# Tuning a minibinder against a Campylobacterales SAM-dependent methyltransferase

The target, a SAM-dependent methyltransferase from Campylobacterales (possibly one domain of it): MSRYCPICETYHEKFNSFGLKPREDALCPNCGSLERHRLSWLVIKDKIVNKDITNKNLLHIAPEKIFMQKFTNLFKENYLTADLYDKNAKINMDITNIEYIEESFDYIYCSHVLEHIIDDKKAMKELNRVLKKDGWAILLVPIMTKGPTEEDFSITDSKERIKHYGHPEHVRNYGFDYIDRLTESDWKVEVIYPEDFLNPEEIEFMGITKAAGEIYFCTKKQ

The starting binder, 66 residues long: QDDYWFENNPSFYRRAFKILEDFLKDDPELLKRLRELRRSVQANGGIFTQEQALEFFDLVRKALEQ

Computed backbone of the complex, before any changes:
């Protein structure tokens, strides 16, 4: 078997293609994970594997289905799912105005949500506020441009948003200054690349190509 | 990249299906294809197979052409 999905722990001859201009070896045929999900899982697992998490909670914003059983097994009743619209989430939550006190959560995972939010810095500050001092957050967005972040809030039409941002509900394309937006919102940011902890054979084996991007591992400043 | 829109995330792909329904409201044949796709993804536990992903992105392309 020339491929391995670290999320569902299955072996394959190859992963399936995915996308409008389909890329090869992207989609796990068993659990539906993409490259970025496999990378994210490895980093999350590393951050908790040698820790006592019995009394630690995880806030998971807009939860991906592929992680829900994994996080339920790990955190049990301390796994808290939140979404603005999905009634199946445990908590109805607008991350620009989180109705929890400061320092309520040990861990936060928020992936591919901030590009949907007009005032993303308000959300970044709220996520920081509700995180415990010794906690961490993984705050992921697609980096869509090599230049600075592109945003024009006068573009509200779904088809125009697809043309400008590649998605009917995206309101910006993040660029090289994404880290600056986080640090201006009081985050300390460590950028984790696959090659920081995986050799080329492991990267190929798990299908963690350049499309996986990088992990923005965030802690409170100070 | 368009690859980020409709992954295995229930909040996003449910909204994506509703957006596509609006795009295709005047094309009964494409709308039928979209509804059949939604039902088959639901039957598959909300996880896209390769064929379902290809069909989904083909419907996106057709919606944007009109």
């Amino acid at each position: 078997m020339s491929r391995y999905c670290p999320i569902c722990e299955t072996y394959h001859e190859k992963f399936n293609s995915f996308g409008l201009k389909p890329r090869e070896d992207a989609l796990c045929p068993n659990c539906g994970s993409l490259e970025r999900h496999r990378l994210s899982w490895l980093v999350i697992k590393d951050k908790i594997v040698n820790k006592d998490i019995t009394n630690k909670n995880l806030l998971h914003i807009a939860p991906e289905k592929i992680f829900m059983q994994k996080f339920t097994n790990l955190f049990k009743e301390n796994y808290l799912t939140a979404d603005l619209y999905d009634k199946n989430a445990k908590i109805n939550m607008d991350i620009t105005n989180i109705e929890y006190i400061e320092e309520s959560f040990d861990y936060i995972y928020c992936s591919h949500v901030l590009e949907h939010i007009i005032d993303d810095k308000k959300a970044m500050k709220e996520l920081n506020r509700v995180l415990k001092k010794d906690g961490w957050a993984i705050l992921l967005v697609p980096i869509m441009t090599k230049g600075p972040t592109e945003e024009d809030f006068s573009i509200t039409d779904s088809k125009e948003r697809i043309k400008h941002y590649g998605h009917p509900e995206h309101v910006r394309n993040y660029g090289f200054d994404y880290i600056d937006r986080l640090t201006e919102s009081d985050w300390k940011v460590e950028v984790i690349y696959p090659e920081d902890f995986l050799n080329p054979e492991e990267i190929e084996f798990m299908g963690i190509t350049k499309a996986a991007g990088e992990i923005y591992f965030c802690t409170k400043k100070q | 990249q368009d690859d980020y829109w409709f992954e295995n995330n229930p909040s996003f792909y449910r909204r994506a299906f509703k957006i596509l329904e609006d795009f295709l409201k005047d094309d009964p044949e494409l709308l039928k294809r979209l509804r059949e796709l939604r039902r088959s993804v639901q039957a598959n536990g909300g996880i896209f197979t390769q064929e379902q992903a290809l069909e989904f992105f083909d419907l996106v392309r057709k919606a944007l052409e009109q």

The site is mostly loops. The binder's N-terminal loop lies against target Arg23, Arg36, His112, Met144 and Gly166. Its first helix runs past the target's acidic Asp83, Asp86 and Glu169 toward Pro168 and Ile162, while its third helix rests on target Phe18, Gly19 and Leu20.

All structures and binding changes here come from a computational model judging predicted interfaces, with nothing measured. Each trial makes its swaps in the parent sequence, the best binder so far.

## Trial 1: E7W + G46A

Binder Glu7 forms a salt bridge with target Arg36, and loop residue Gly46 grazes target Lys65. The predicted binding call for E7W + G46A is no change. Trp7 packs against target Phe18, and Ala46 remains peripheral. Aromatic packing may offset the lost charge pair. The parent stays.

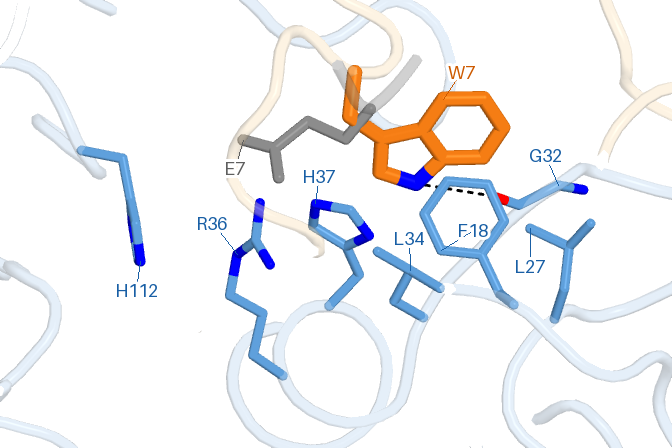
E7W near target Phe18, Leu34 and Arg36, with the old side chain gray, the new one orange and target residues blue. Here and below, any dashes link polar atoms that lie close in one sampled model; some don't hold up in repeat predictions, and the text doesn't count them.

## Trial 2: E7Q + F57L

Alongside the Glu7 bridge, this trial alters binder Phe57, which covers target Phe18, Gly19 and Leu20 from the third helix. The pair has a neutral influence on predicted binding. Gln7 hydrogen-bonds to the backbone of target His112, and Leu57 keeps the ring's partners, so leucine seems an adequate substitute. Neither swap is kept.

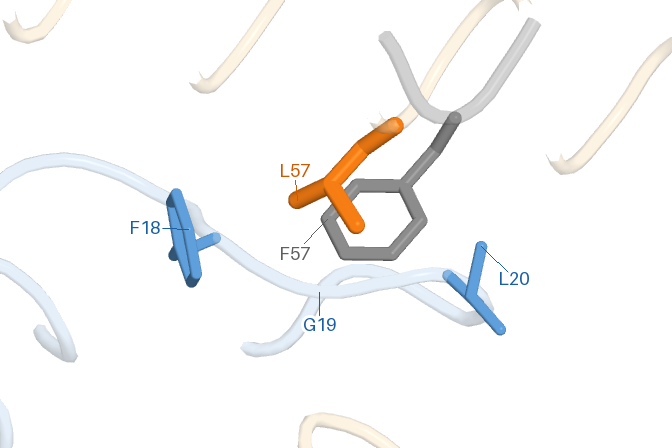
F57L beside target Phe18, Gly19 and Leu20.

## Trial 3: R15Y + F57V

Binder Arg15, on the first helix, packs on target Tyr85 and pairs with Glu169; Phe57 lies on the target's Phe18–Leu20 loop. Against the parent, R15Y + F57V ranks lower for predicted binding and is dropped. Val57 still reaches that loop, but Tyr15 only packs against Glu169. The missing charge is a plausible cause, though the smaller valine could contribute.

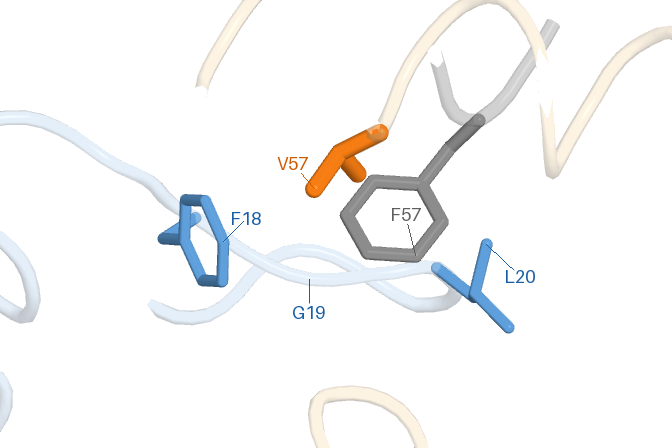
F57V with target Phe18, Gly19 and Leu20.

## Trial 4: R15T + F23Y

Binder Arg15 bridges to target Glu169, and Phe23, further along the helix, packs on target Ser158, Lys159 and Ile162. For R15T + F23Y, modelled binding is lower, so the parent stands. Thr15 hardly reaches Glu169, and Tyr23 loses Ser158. Both Arg15 replacements remove the bridge and accompany a loss, which implicates the arginine without isolating it.

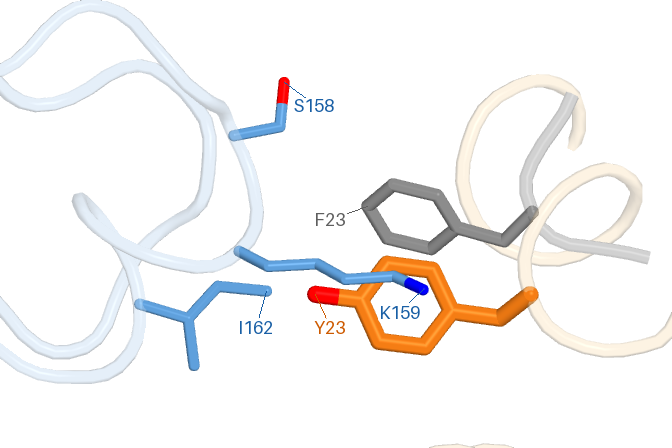
F23Y next to target Ser158, Lys159 and Ile162.

## Trial 5: D2N

Binder Asp2, in the N-terminal loop, packs on target Leu20. The computed call for D2N is no change, and it is not kept. Asn2 only brushes Leu20. The acid had no salt bridge to lose, which may explain why an amide does as well.

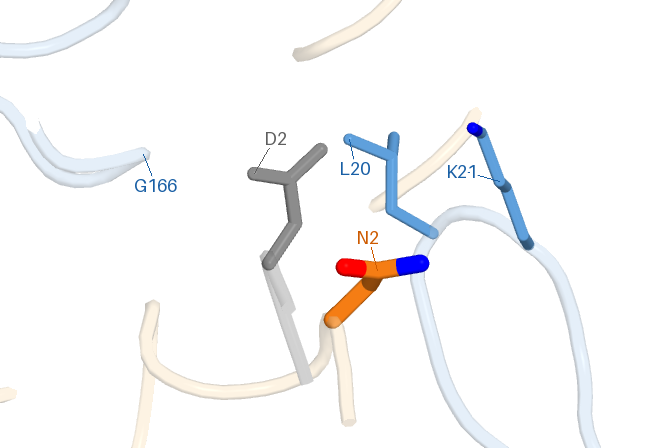
D2N near target Leu20, Lys21 and Gly166.

## Trial 6: Q1N

Binder Gln1 makes glancing contact with target Met144 and Gly166. Shortening it to asparagine has a neutral influence on predicted binding. Asn1 just skims Met144, so neither amide appears to contribute much. The parent is unchanged.

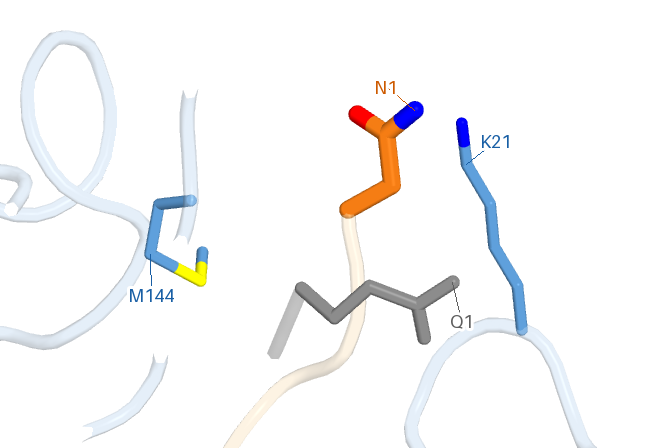
Q1N near target Lys21 and Met144.

## Trial 7: D3Y + R14Y

Binder Asp3 forms a salt bridge with target Arg23, and Arg14, on the first helix, with target Asp86. The variant ranks about level with the parent for predicted binding and is set aside. Both bridges go, with Tyr3 grazing target Gly166 and Tyr14 grazing target Asn88. The pose also shifts, bringing binder Glu7 against target Phe18 and Leu34. That rearrangement may mask the cost of the lost bridges.

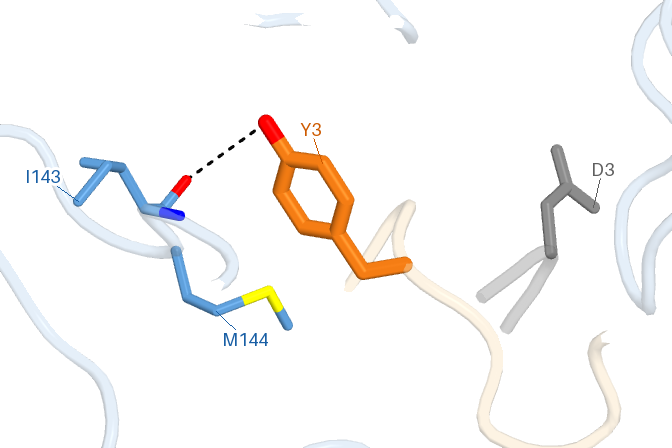
D3Y near target Ile143 and Met144, with the old binder laid onto the new pose.

## Trial 8: Q1M

Binder Gln1 sits loosely by target Met144 and Gly166. For Q1M, predicted binding is much higher, and this becomes the parent. Met1 packs on target Leu20, while binder Asp3 gains contact with target Phe18 and Glu7 a hydrogen bond to target His112. A flexible hydrophobic side chain probably anchors the terminus on the leucine in a way that neither amide does.

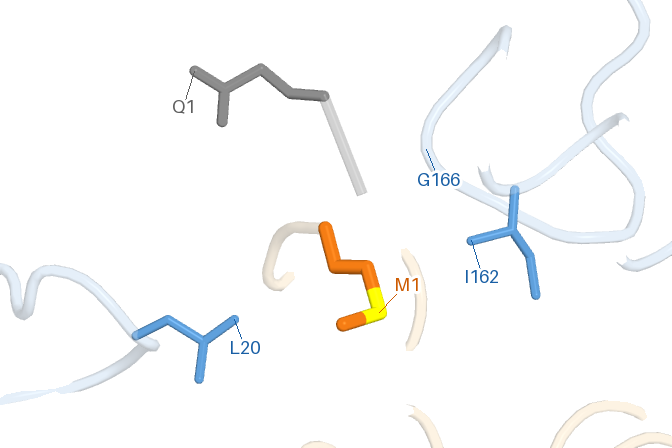
Q1M with target Leu20, Ile162 and Gly166, the old binder laid onto the new pose.

## Trial 9: F12E + F23W

In the first helix, binder Phe12 packs on target Ala62, Val113 and His116, and Phe23 on target Ser158, Lys159 and Ile162. The predicted call for F12E + F23W is no change. Glu12 hydrogen-bonds to target His167, and Trp23 preserves the old packing. Position 12 apparently can trade a ring for a polar contact. Neither swap is carried forward.

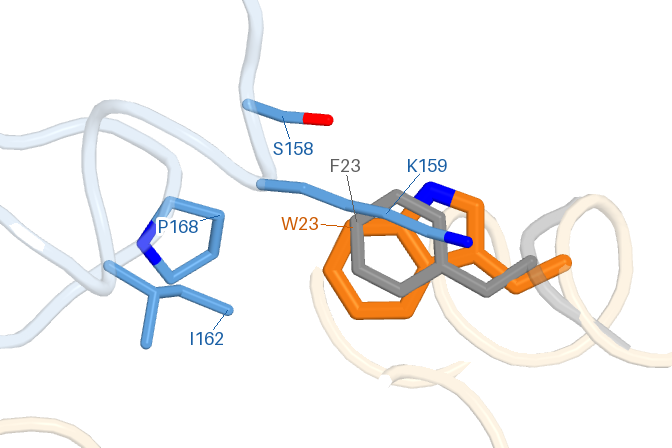
F23W beside target Ser158, Lys159, Ile162 and Pro168.

## Trial 10: P10R + A53W

Binder Pro10 starts the first helix, lightly touching target Pro63 and Asp86, and Ala53 in the third helix packs on target Phe18. Together, the swaps strongly disfavor predicted binding and are discarded. Arg10 reaches target Asn88 and Trp53 stays on Phe18, but binder Trp5, Glu7 and Asn9 lose hydrogen bonds to the target. Either removing the rigid proline or adding bulk at position 53 could unseat that loop.

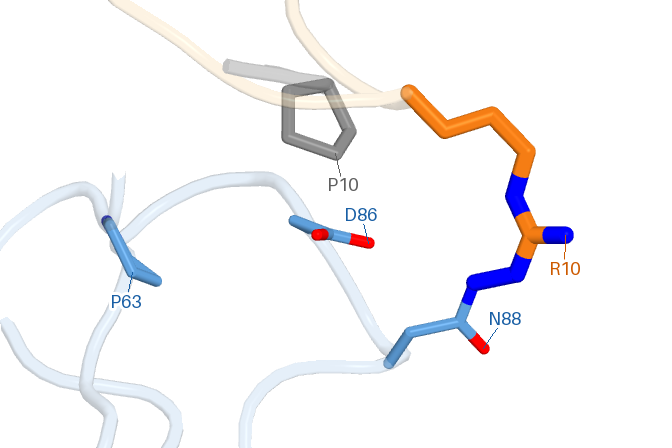
P10R near target Pro63, Asp86 and Asn88.

## Trial 11: Y4D + S11D

Binder Tyr4 nestles among target Arg36, His112, Pro142 and Met144, while Ser11 hydrogen-bonds to target Asp83. Compared with the parent, the variant ranks far lower for predicted binding and is dropped. The pose shifts. Asp4 bridges to Arg36 but gives up Pro142 and Met144 and approaches target Glu115; Asp11 bonds to target Asn88 but lies beside Asp86. Lost aromatic packing and repulsion between acids probably outweigh the new bonds.

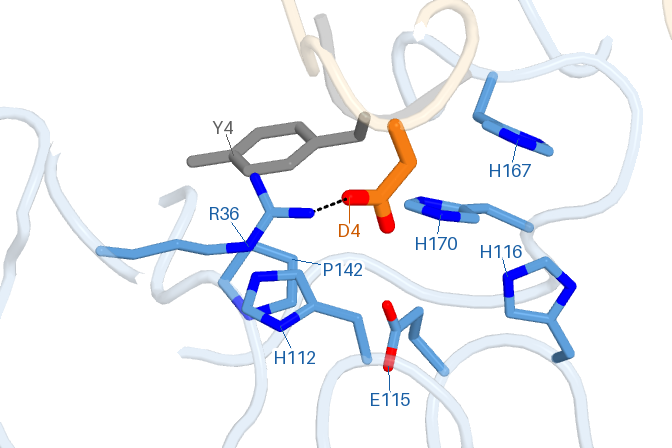
Y4D among target Arg36, His112, Glu115 and Pro142.

## Trial 12: R14Y

Binder Arg14 pairs with target Asp86. For R14Y alone, modelled binding is much lower, and the parent stays. Tyr14 finds no stable partner, and binder Trp5, Glu7 and Asn8 lose hydrogen bonds to the target. The bridge seems to steady this pose. Its removal was tolerated in trial 7, but with another parent, a second swap and a shifted pose.

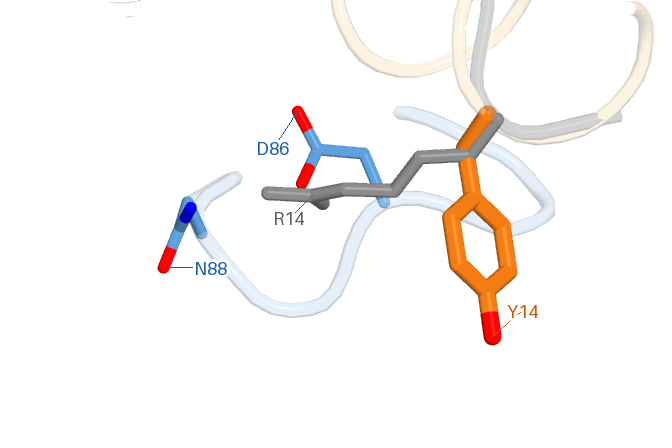
R14Y near target Asp86 and Asn88.

## Trial 13: E7Q

Binder Glu7 now bridges to target Arg36 and hydrogen-bonds to His112, although it also lies near the target's acidic Glu64. The predicted call for E7Q is a loss, so it is not kept. Gln7 retains only packing on His112. Those polar contacts seem useful in this parent, even though the same swap, paired with F57L, was neutral in the starting binder.

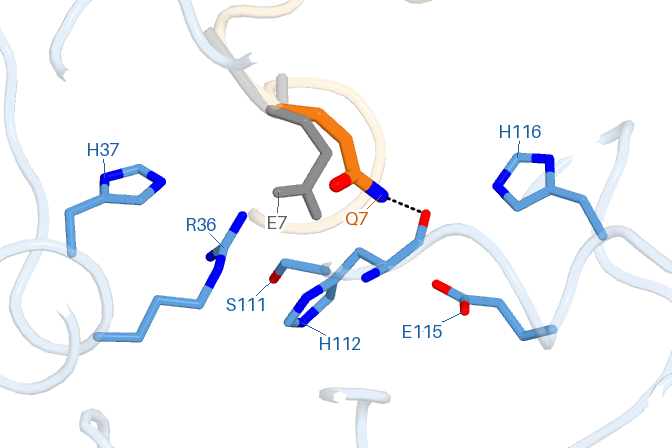
E7Q with target Arg36, His37, His112 and Glu115.

## Trial 14: N9M + Q50L

Binder Asn9, just before the first helix, packs along target Ala62 to Glu64 and hydrogen-bonds to the Ala62 backbone. Binder Gln50 packs on target Ser17 and Phe18 and bonds to the Gly19 backbone. N9M + Q50L strongly disfavors predicted binding and is discarded. The model cannot place this variant reliably, so new contacts are unknown. Neither replacement can make the amides' hydrogen bonds, a possible but unconfirmed cause.

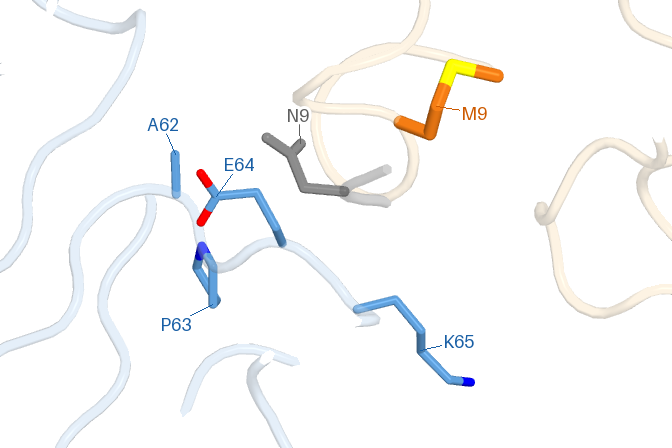
N9M near target Ala62, Pro63, Glu64 and Lys65.

## Trial 15: M1Q + N9S

Binder Met1 rests on target Leu20, and Asn9 bonds to the backbone of target Ala62. Benchmarked against the parent, this variant ranks far lower for predicted binding and is dropped. Gln1 returns to skimming target Met144 and Gly166, and Ser9 only brushes the target's Ala62–Lys65 stretch. Serine may be too short, but undoing Q1M could explain the loss by itself.

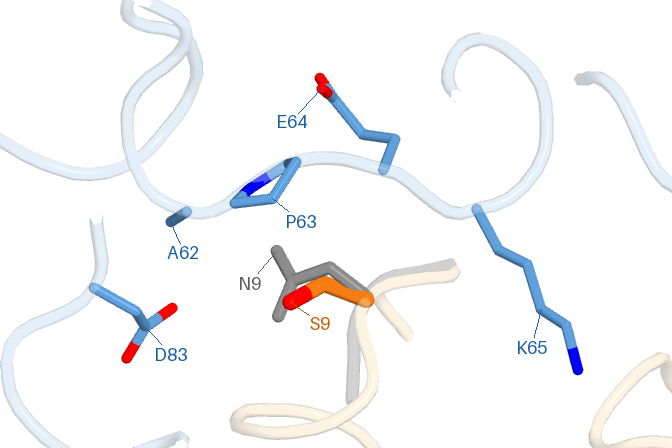
N9S beside target Ala62 to Lys65 and Asp83.

## Trial 16: D2N + F12R

In this parent, binder Asp2 grazes target Arg23 and Gly166, and Phe12 packs on target Ala62, Val113 and His116. For D2N + F12R, predicted binding is higher, and both swaps enter the parent. Asn2 packs on target Met144 and hydrogen-bonds to the backbone at Tyr165 and Gly166. Arg12 bonds to the target His112 backbone while keeping His116. Both donors plausibly suit exposed backbone carbonyls. D2N alone was neutral before Met1 arrived, but the differing parents prevent crediting either swap.

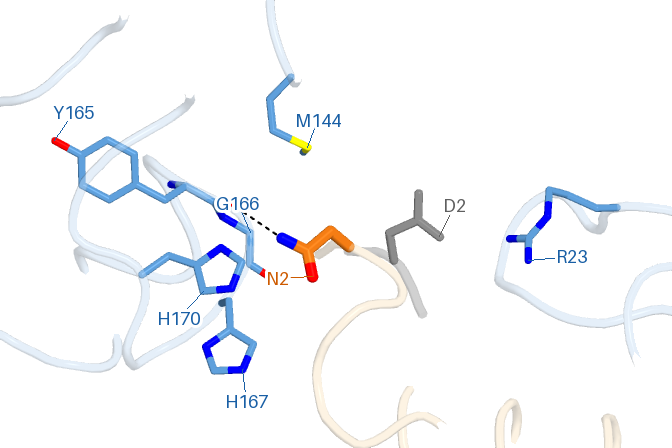
D2N with target Met144, Tyr165, Gly166 and His167.

## Trial 17: E7D + A16H

Binder Glu7 bridges to target Arg36, while Ala16 on the first helix has no stable target contact. The predicted call for E7D + A16H is a gain, and both are kept. His16 hydrogen-bonds to target His167 and Glu169. Asp7 loses the bridge, but binder Phe6 bonds through its backbone to Arg36, and Asn8 gains bonds to the target backbone at Lys65 and Ile66. The histidine may fill an unused polar spot and the shorter acid may let the loop resettle; their contributions cannot be separated.

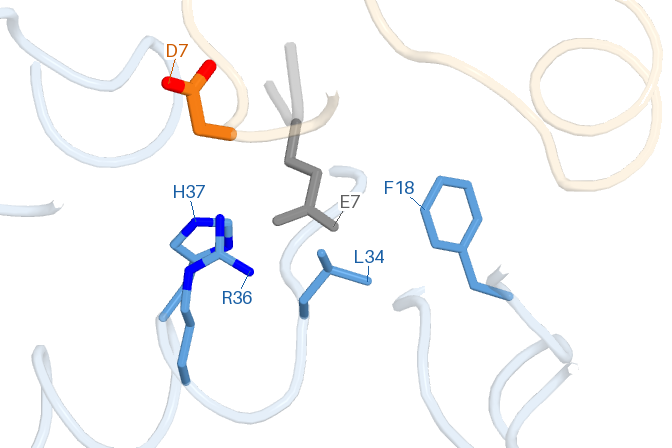
E7D near target Phe18, Leu34, Arg36 and His37.

## The resulting binder

The best design carries Q1M + D2N + E7D + F12R + A16H: MNDYWFDNNPSRYRRHFKILEDFLKDDPELLKRLRELRRSVQANGGIFTQEQALEFFDLVRKALEQ

Its predicted binding is far better than that of the starting binder, and the modelled interface is confident, though untested by experiment.

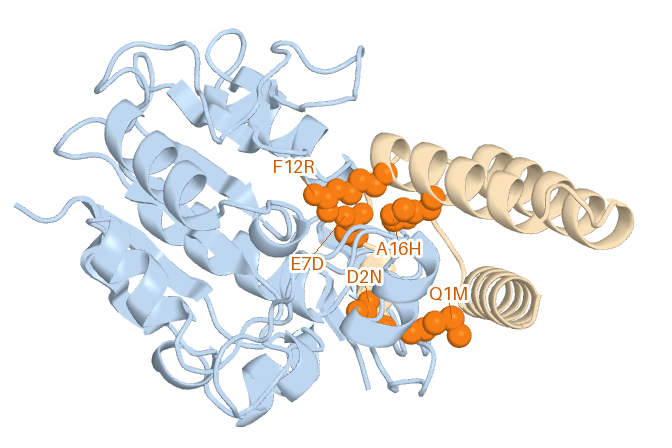
The whole final complex, with the target pale blue, the binder pale orange and side chains that differ from the start as orange spheres.

## What this target wants

The predictions favor a well-seated N-terminal loop. Methionine at binder position 1 gives the clearest single gain, apparently through target Leu20, although that contact is not evident in the final model. Aromatic Tyr4 and Trp5 pack around target Met144 and Pro168, Asp3 pairs with target Arg23, and asparagines at 2, 8 and 9 grip the target backbone. Position 7 depends on context: the best design has an acid there but no bridge to target Arg36.

Along the first helix, the predictions favor arginines at 14 and 15, facing target Asp86 and Glu169, and hydrogen-bonding side chains at 12 and 16, near the target's histidines. Hydrophobic residues suit position 23, against target Ile162, and position 57, against target Leu20, while binder Gln50 bonds to the target Gly19 backbone.

They disfavor a short amide in place of Met1, and losing Arg14 or the charge at 7 once Met1 is present. On the weaker evidence of paired swaps, they also argue against acids at 4 and 11, replacing Asn9, Pro10, Arg15 or Gln50, and adding bulk at 53.